# A nanobody against the NifU N-terminal domain

An isoleucine on a strand of the target lay at the center of this binding site, ringed by polar loops and the end of a helix. The target was a NifU N-terminal domain-containing protein of the NIF FeS cluster assembly system, from an Acidobacteriota bacterium, and the binder was a 112-residue nanobody. All structures and binding effects described here were computed, and none was tested experimentally.

Target sequence: MNQYSETFLDHYRRPRNLGDLVDSDAVAIVHNEICGDVLRVAIAVEPDTEAERRRIIAIRFKAYGCAATIAVASVISEMVVGTRVADIDRIDDDDVVAALDGLPAGRIHAVVLGRAALREAIAQLS

Starting nanobody: EVQLVESGGGLVQAGGSLRLSCVASGITIAGHWMAWYRQPPGNERDWVATISDDTIKYADSVKGRFTVSRDNAKNTLYLQMNSLEPEDTATYYCWDQFDKIWGQGTLVTVSS

Residues are numbered sequentially along each chain, without an antibody numbering scheme. The central isoleucine, target I57, was covered by binder W33, W47, T50 and W95. Each mutant was compared with the parent sequence, meaning the best design up to that point.

## The CDR1 and CDR2 edge

D54G, in CDR2, appeared highly detrimental to predicted binding. The aspartate had rested against target R16 and hydrogen-bonded to the backbone of target N17, whereas the mutant had no reliable bound structure. Losing that side chain and loosening the backbone may have unsettled the loop.

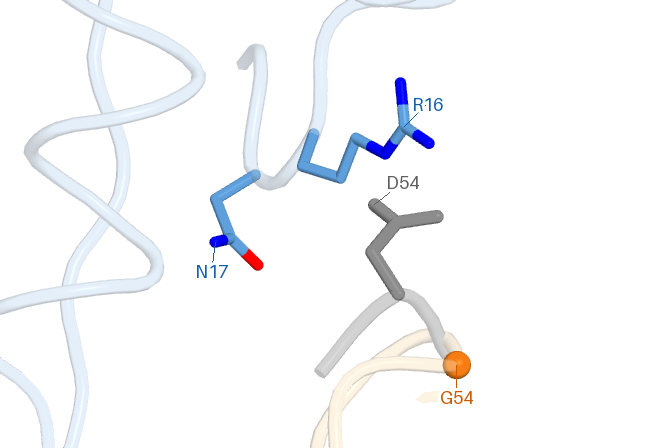
D54G laid onto the parent's pose near R16 and N17, with the old side chain gray, the new one orange and target residues blue. In every panel, a dashed line is a polar contact in that particular model; some don't hold up in repeat predictions, and the text doesn't count them.

The G31A change in CDR1 seemed to hurt modeled binding badly. Glycine had only grazed target R60, and the mutant could not be placed with confidence. So faint a contact did not explain the loss.

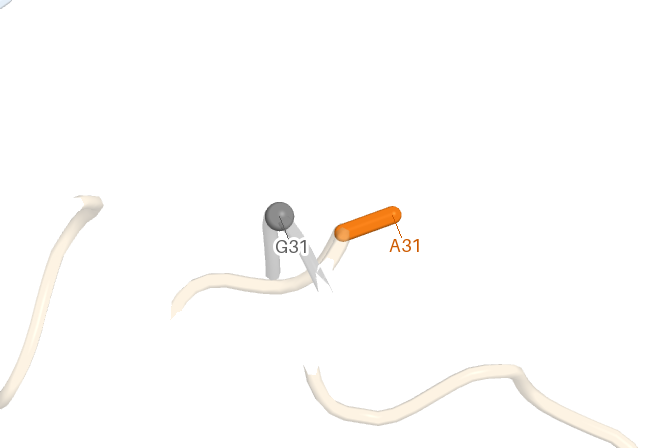
G31A laid onto the parent's pose, with no target residue close enough to draw.

The S52P mutant, in CDR2, was predicted to be far less able to bind. Serine had lightly touched target N17, and no convincing complex formed with proline. Proline removes the hydroxyl and constrains the backbone, either of which might have mattered.

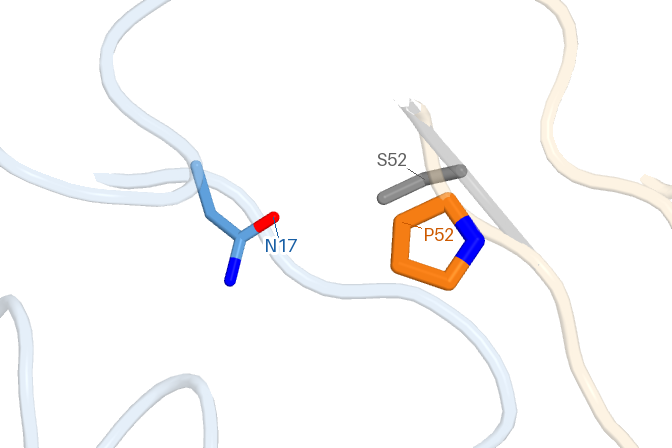
S52P laid onto the parent's pose beside target N17.

## The central strands and their border

W95H, when placed in CDR3 of the parent sequence, shifted computed binding sharply downward. Tryptophan had covered target P47 and I57, while the mutant's placement was uncertain. The smaller, more polar histidine was probably a poor cover for these nonpolar residues.

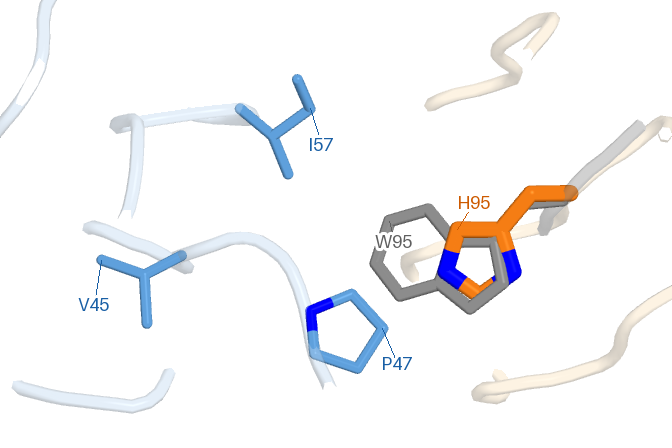
W95H laid onto the parent's pose near target V45, P47 and I57.

With S52R in CDR2, predicted binding suffered greatly. The serine's light contact with target N17 gave way to an unreliable complex. A long, positive side chain may have been hard to accommodate there, with target R60 nearby.

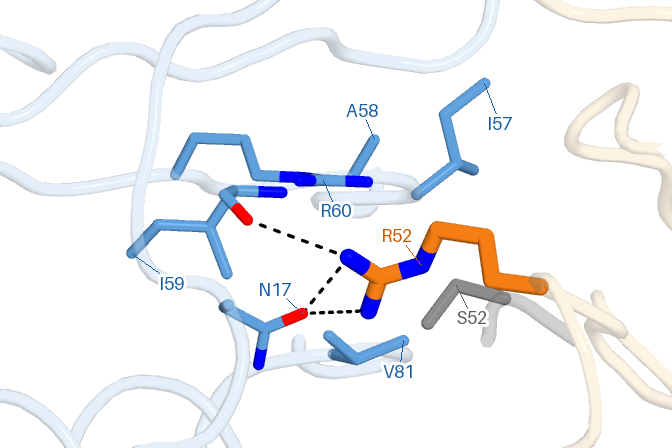
S52R with target N17, I57, A58, I59, R60 and V81.

Had W33V in CDR1 and Q97S in CDR3 gone ahead together, the parent sequence was expected to be much the better binder. W33 had spanned target N17, I57, A58, I59 and V81. Q97 had lain against target A44 and A58 while hydrogen-bonding to the backbone of V22 and D23. Both side chains shrank and no dependable arrangement emerged, but the blame could not be divided. The starting design remained the parent sequence.

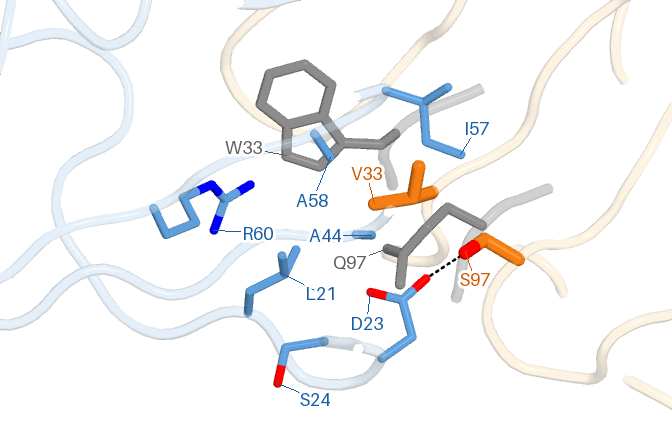
W33V and Q97S near target L21, D23, A44, I57, A58 and R60.

## The helix flank and the outer loops

T55Q in CDR2, together with D99S in CDR3, appeared highly beneficial to predicted binding. Glutamine kept the threonine's hydrogen bond to target N17 and reached the helix, bonding to the backbone of E78 and leaning on E78 and V81. Neither aspartate nor serine at binder position 99 touched the target consistently. This mutant alone could not show which substitution helped, and both entered the parent sequence.

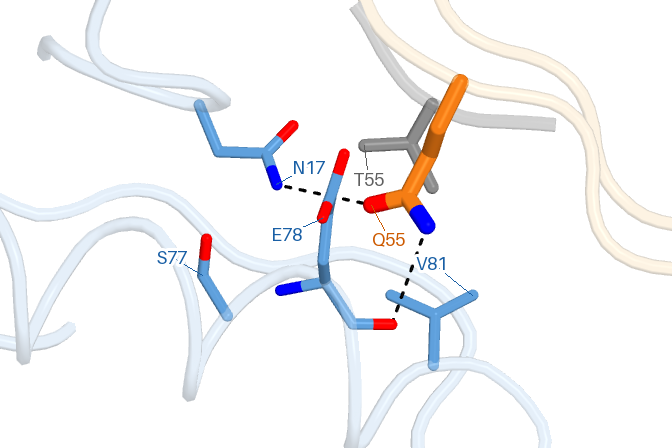
T55Q with target N17, S77, E78 and V81.

The G31R change in CDR1 seemed to do essentially nothing to modeled binding and was not kept. Arginine, like glycine, only brushed target R60. Its tolerance in this newer parent argued against a simple lack of room as the reason for the alanine result.

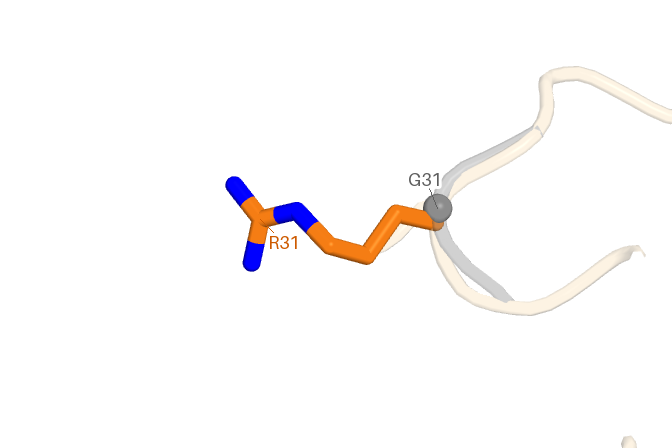
G31R, with no target residue close enough to draw.

The mutant combining T50Y in CDR2 and K100Y in CDR3 was predicted to be much less able to bind. T50 had sat against target I57 and V81, and K100 had formed a salt bridge with target D25 and a hydrogen bond to the backbone of D23. No trustworthy complex remained. Crowding at position 50, loss of charge at position 100, or both could have been responsible.

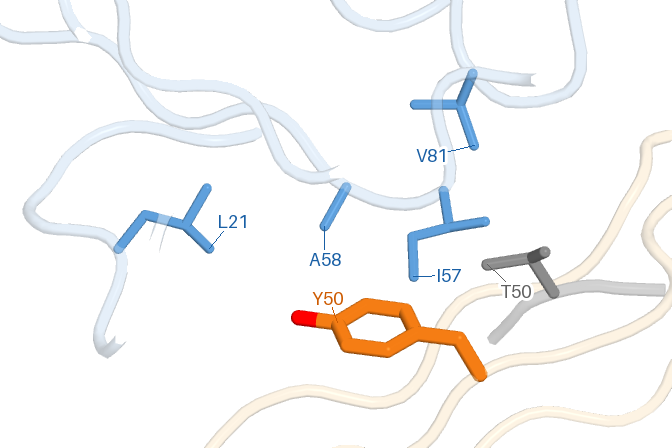
T50Y with target L21, I57, A58 and V81.

Q55T, when placed in CDR2 of the parent sequence, shifted computed binding favorably and was carried forward. Threonine kept the hydrogen bond to target N17 but gave up the glutamine's bond to the E78 backbone, and binder K57 lost its bond to the backbone of target V81. In exchange, new hydrogen bonds joined the binder's G31 backbone to target R60, W33 to the target's I59 backbone, and S52 to target N17. The shorter side chain may have let the loops settle better. This reversion left D99S as the only difference from the start, which assigned the earlier gain to it. Direct contacts did not explain that gain, though removing a negative charge from a loop facing target D23 and D25 might have helped.

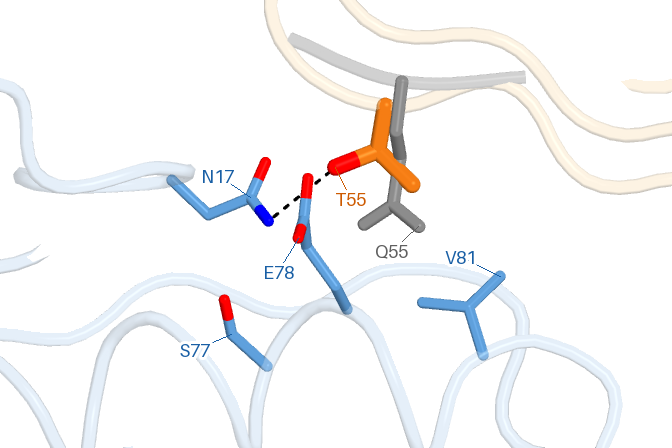
Q55T with target N17, S77, E78 and V81.

## CDR3 and CDR1 over the strands

With Q97R in CDR3, predicted binding suffered severely. Glutamine had fitted against target L21, A44 and A58 while bonding to the backbone of V22 and D23, and the mutant had no credible bound structure. The site apparently suited a neutral amide better than a longer, charged group.

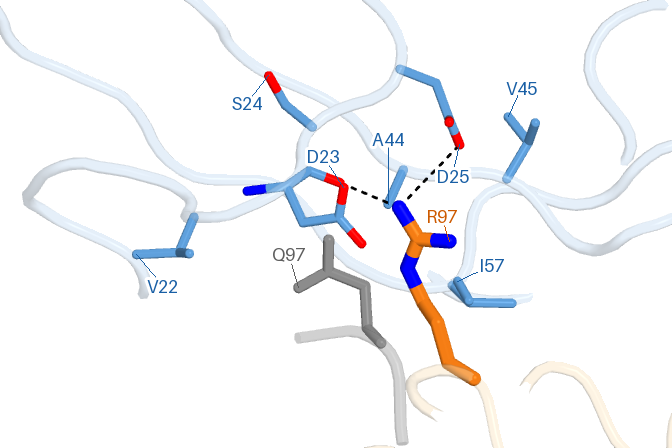
Q97R with target V22, D23, S24, D25, A44, V45 and I57.

Had W33N been adopted in CDR1, the parent sequence was expected to outperform it by far. Asparagine still touched target A58 and gained a hydrogen bond to R60, but lost the tryptophan's contacts with N17, I59 and V81. Binder G31 and S52 lost their hydrogen bonds, and W47 left target I57. New contacts from binder T55 and K57 to target V81 evidently could not replace a broad ring.

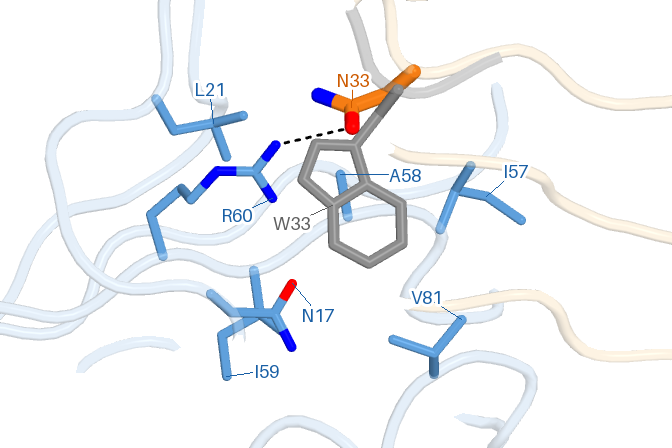
W33N with target N17, L21, I57, A58, I59, R60 and V81.

F98Q, in CDR3, appeared beneficial to predicted binding and joined the parent sequence. Glutamine rested on target V22 just as phenylalanine had, so the contacts offered no explanation. A polar side chain may simply have suited the edge of the interface.

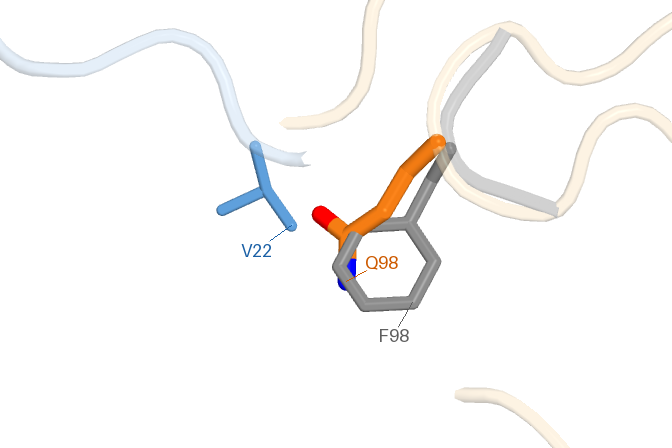
F98Q beside target V22.

The W33Y change in CDR1 seemed to make little difference to modeled binding, and tryptophan stayed. Tyrosine preserved the hydrogen bond to the target's I59 backbone, bonded to N17, and lay across L21, I57, A58 and R60, although binder S52 lost its bond to N17. Set beside the asparagine result, this suggested a need for a large aromatic ring able to hydrogen-bond.

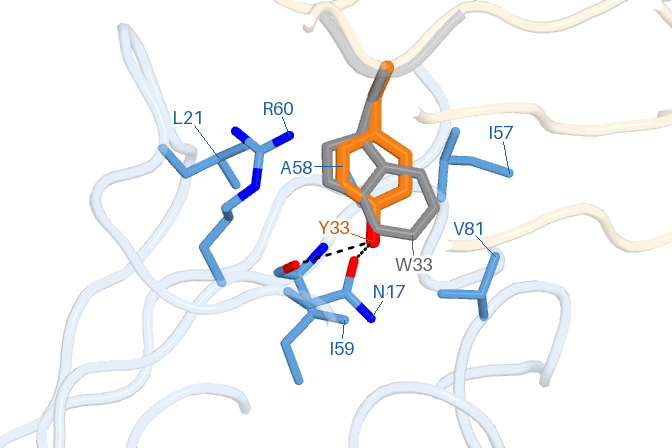
W33Y with target N17, L21, I57, A58, I59, R60 and V81.

## The charged rim

The S52D mutant, in CDR2, was predicted to be less able to bind. It traded the serine's hydrogen bond to target N17 for a salt bridge with target R60, which apparently did not repay the cost of placing a charge there. With the proline and arginine results, this pointed to a preference for a small, neutral hydrogen-bonding residue.

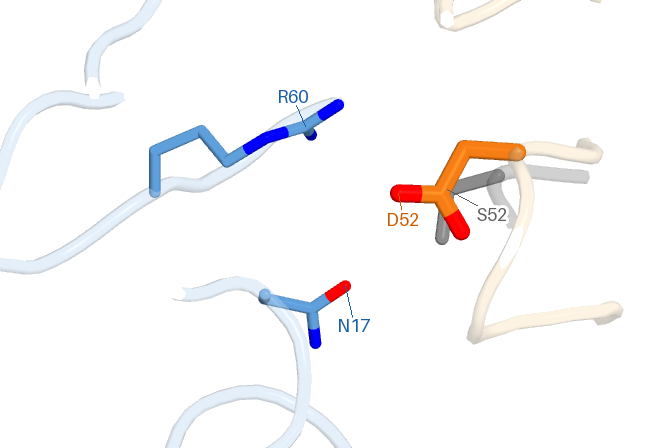
S52D with target N17 and R60.

K57L, when placed in CDR2 of the parent sequence, shifted computed binding strongly for the worse. Leucine kept the contact with target V81 but could not hydrogen-bond to the backbone of E78, and binder T55 also lost touch with E78. Exposed carbonyls at a helix end welcome a positive donor, which probably favored lysine.

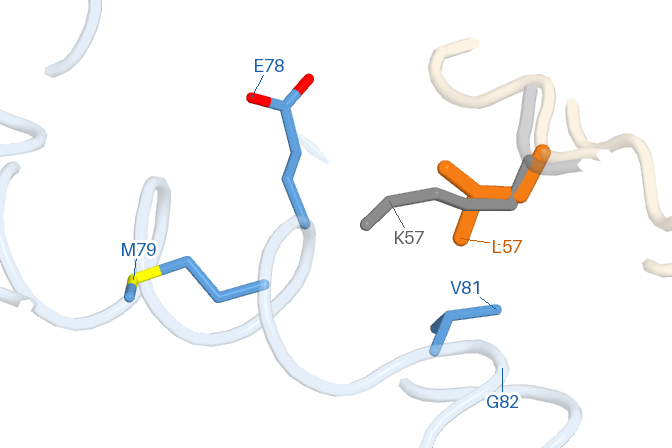
K57L with target E78, M79, V81 and G82.

With Q97M and K100R together in CDR3, predicted binding suffered. Arginine retained the lysine's salt bridge to target D25 and its bond to the D23 backbone. Methionine still touched target L21 and A44 but lost A58 and the glutamine's backbone hydrogen bonds. Binder G31, W33 and S52 also lost hydrogen bonds. The missing amide was a plausible cause, although neither substitution was tested alone.

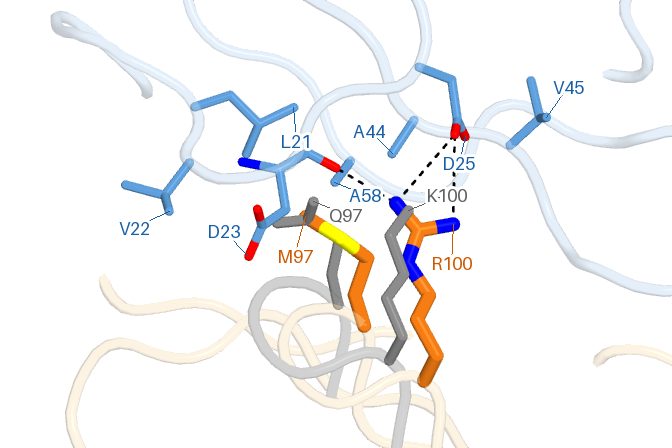
Q97M and K100R with target L21, V22, D23, D25, A44, V45 and A58.

Had T55R gone ahead in CDR2, the parent sequence was expected to be the better binder. Arginine formed a salt bridge with target E78, but abandoned the hydrogen bond to N17 and pressed against the like-charged R16. Binder D53 gained a salt bridge to target R60, while G31, W33 and Y37 lost hydrogen bonds. As with glutamine, a longer side chain seemed to disturb the surrounding fit.

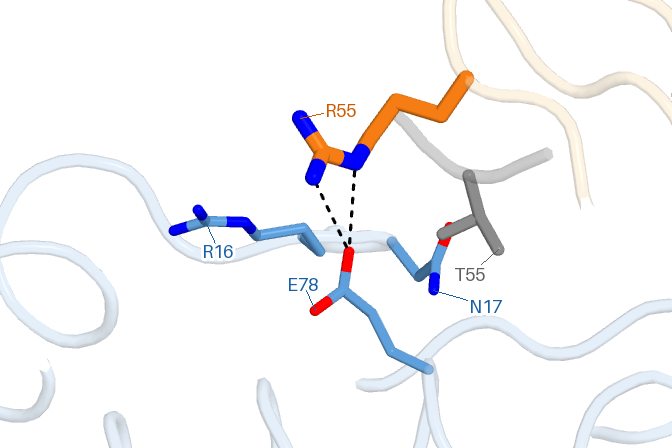
T55R with target R16, N17 and E78.

T50I with K57F, both in CDR2, appeared highly detrimental to predicted binding. Isoleucine touched target I57 and V81 as threonine had. Phenylalanine lay on target V81 and G82 but lacked the lysine's bond to the E78 backbone. Binder W47 lost contact with target G82, and binder D46 came near the like-charged target E46. The result echoed K57L, though a contribution from T50I could not be excluded.

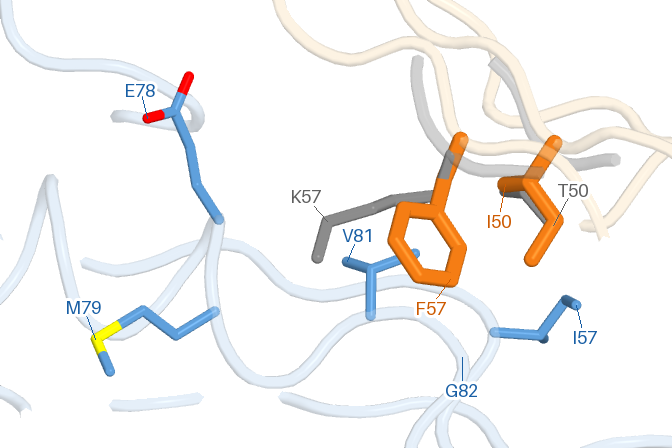
T50I and K57F with target I57, E78, M79, V81 and G82.

## The whole interface

The best design carried F98Q and D99S. It had a confidently modeled interface and was predicted to bind far better than the starting nanobody.

Final nanobody: EVQLVESGGGLVQAGGSLRLSCVASGITIAGHWMAWYRQPPGNERDWVATISDDTIKYADSVKGRFTVSRDNAKNTLYLQMNSLEPEDTATYYCWDQQSKIWGQGTLVTVSS

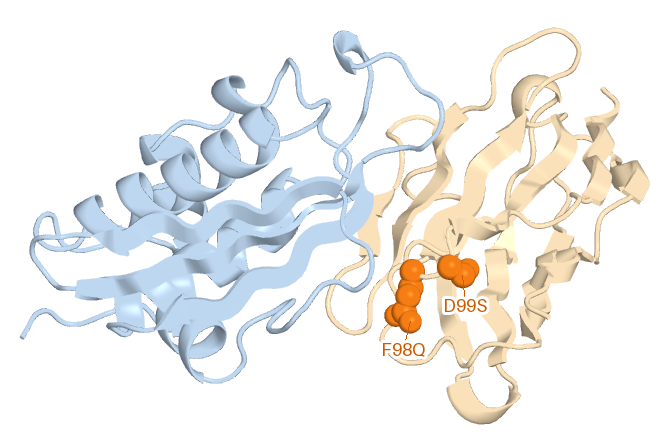
The final complex, with the target pale blue, the binder pale orange and the side chains that differ from the start as orange spheres.

The predictions favored an aromatic center with a precisely fitted polar rim. Binder position 33 called for tryptophan or tyrosine over target A58 and I59, and position 95 for tryptophan over P47 and I57. Binder Y37, W47 and W102 added framework contacts but were never varied, and T50 was changed only alongside other residues.

Around target N17, the models favored binder S52, D54 and T55, all short hydrogen-bonding residues. They preferred lysine at binder position 57 for the target's helix end, and glutamine at 97 for the backbone of target V22 and D23. A positive residue at 100 paired with target D25, while neutral polar residues suited positions 98 and 99.

The predictions argued against shrinking the central aromatics, replacing backbone-binding side chains with hydrophobic ones, and adding salt bridges at the expense of the hydrogen bonds to target N17.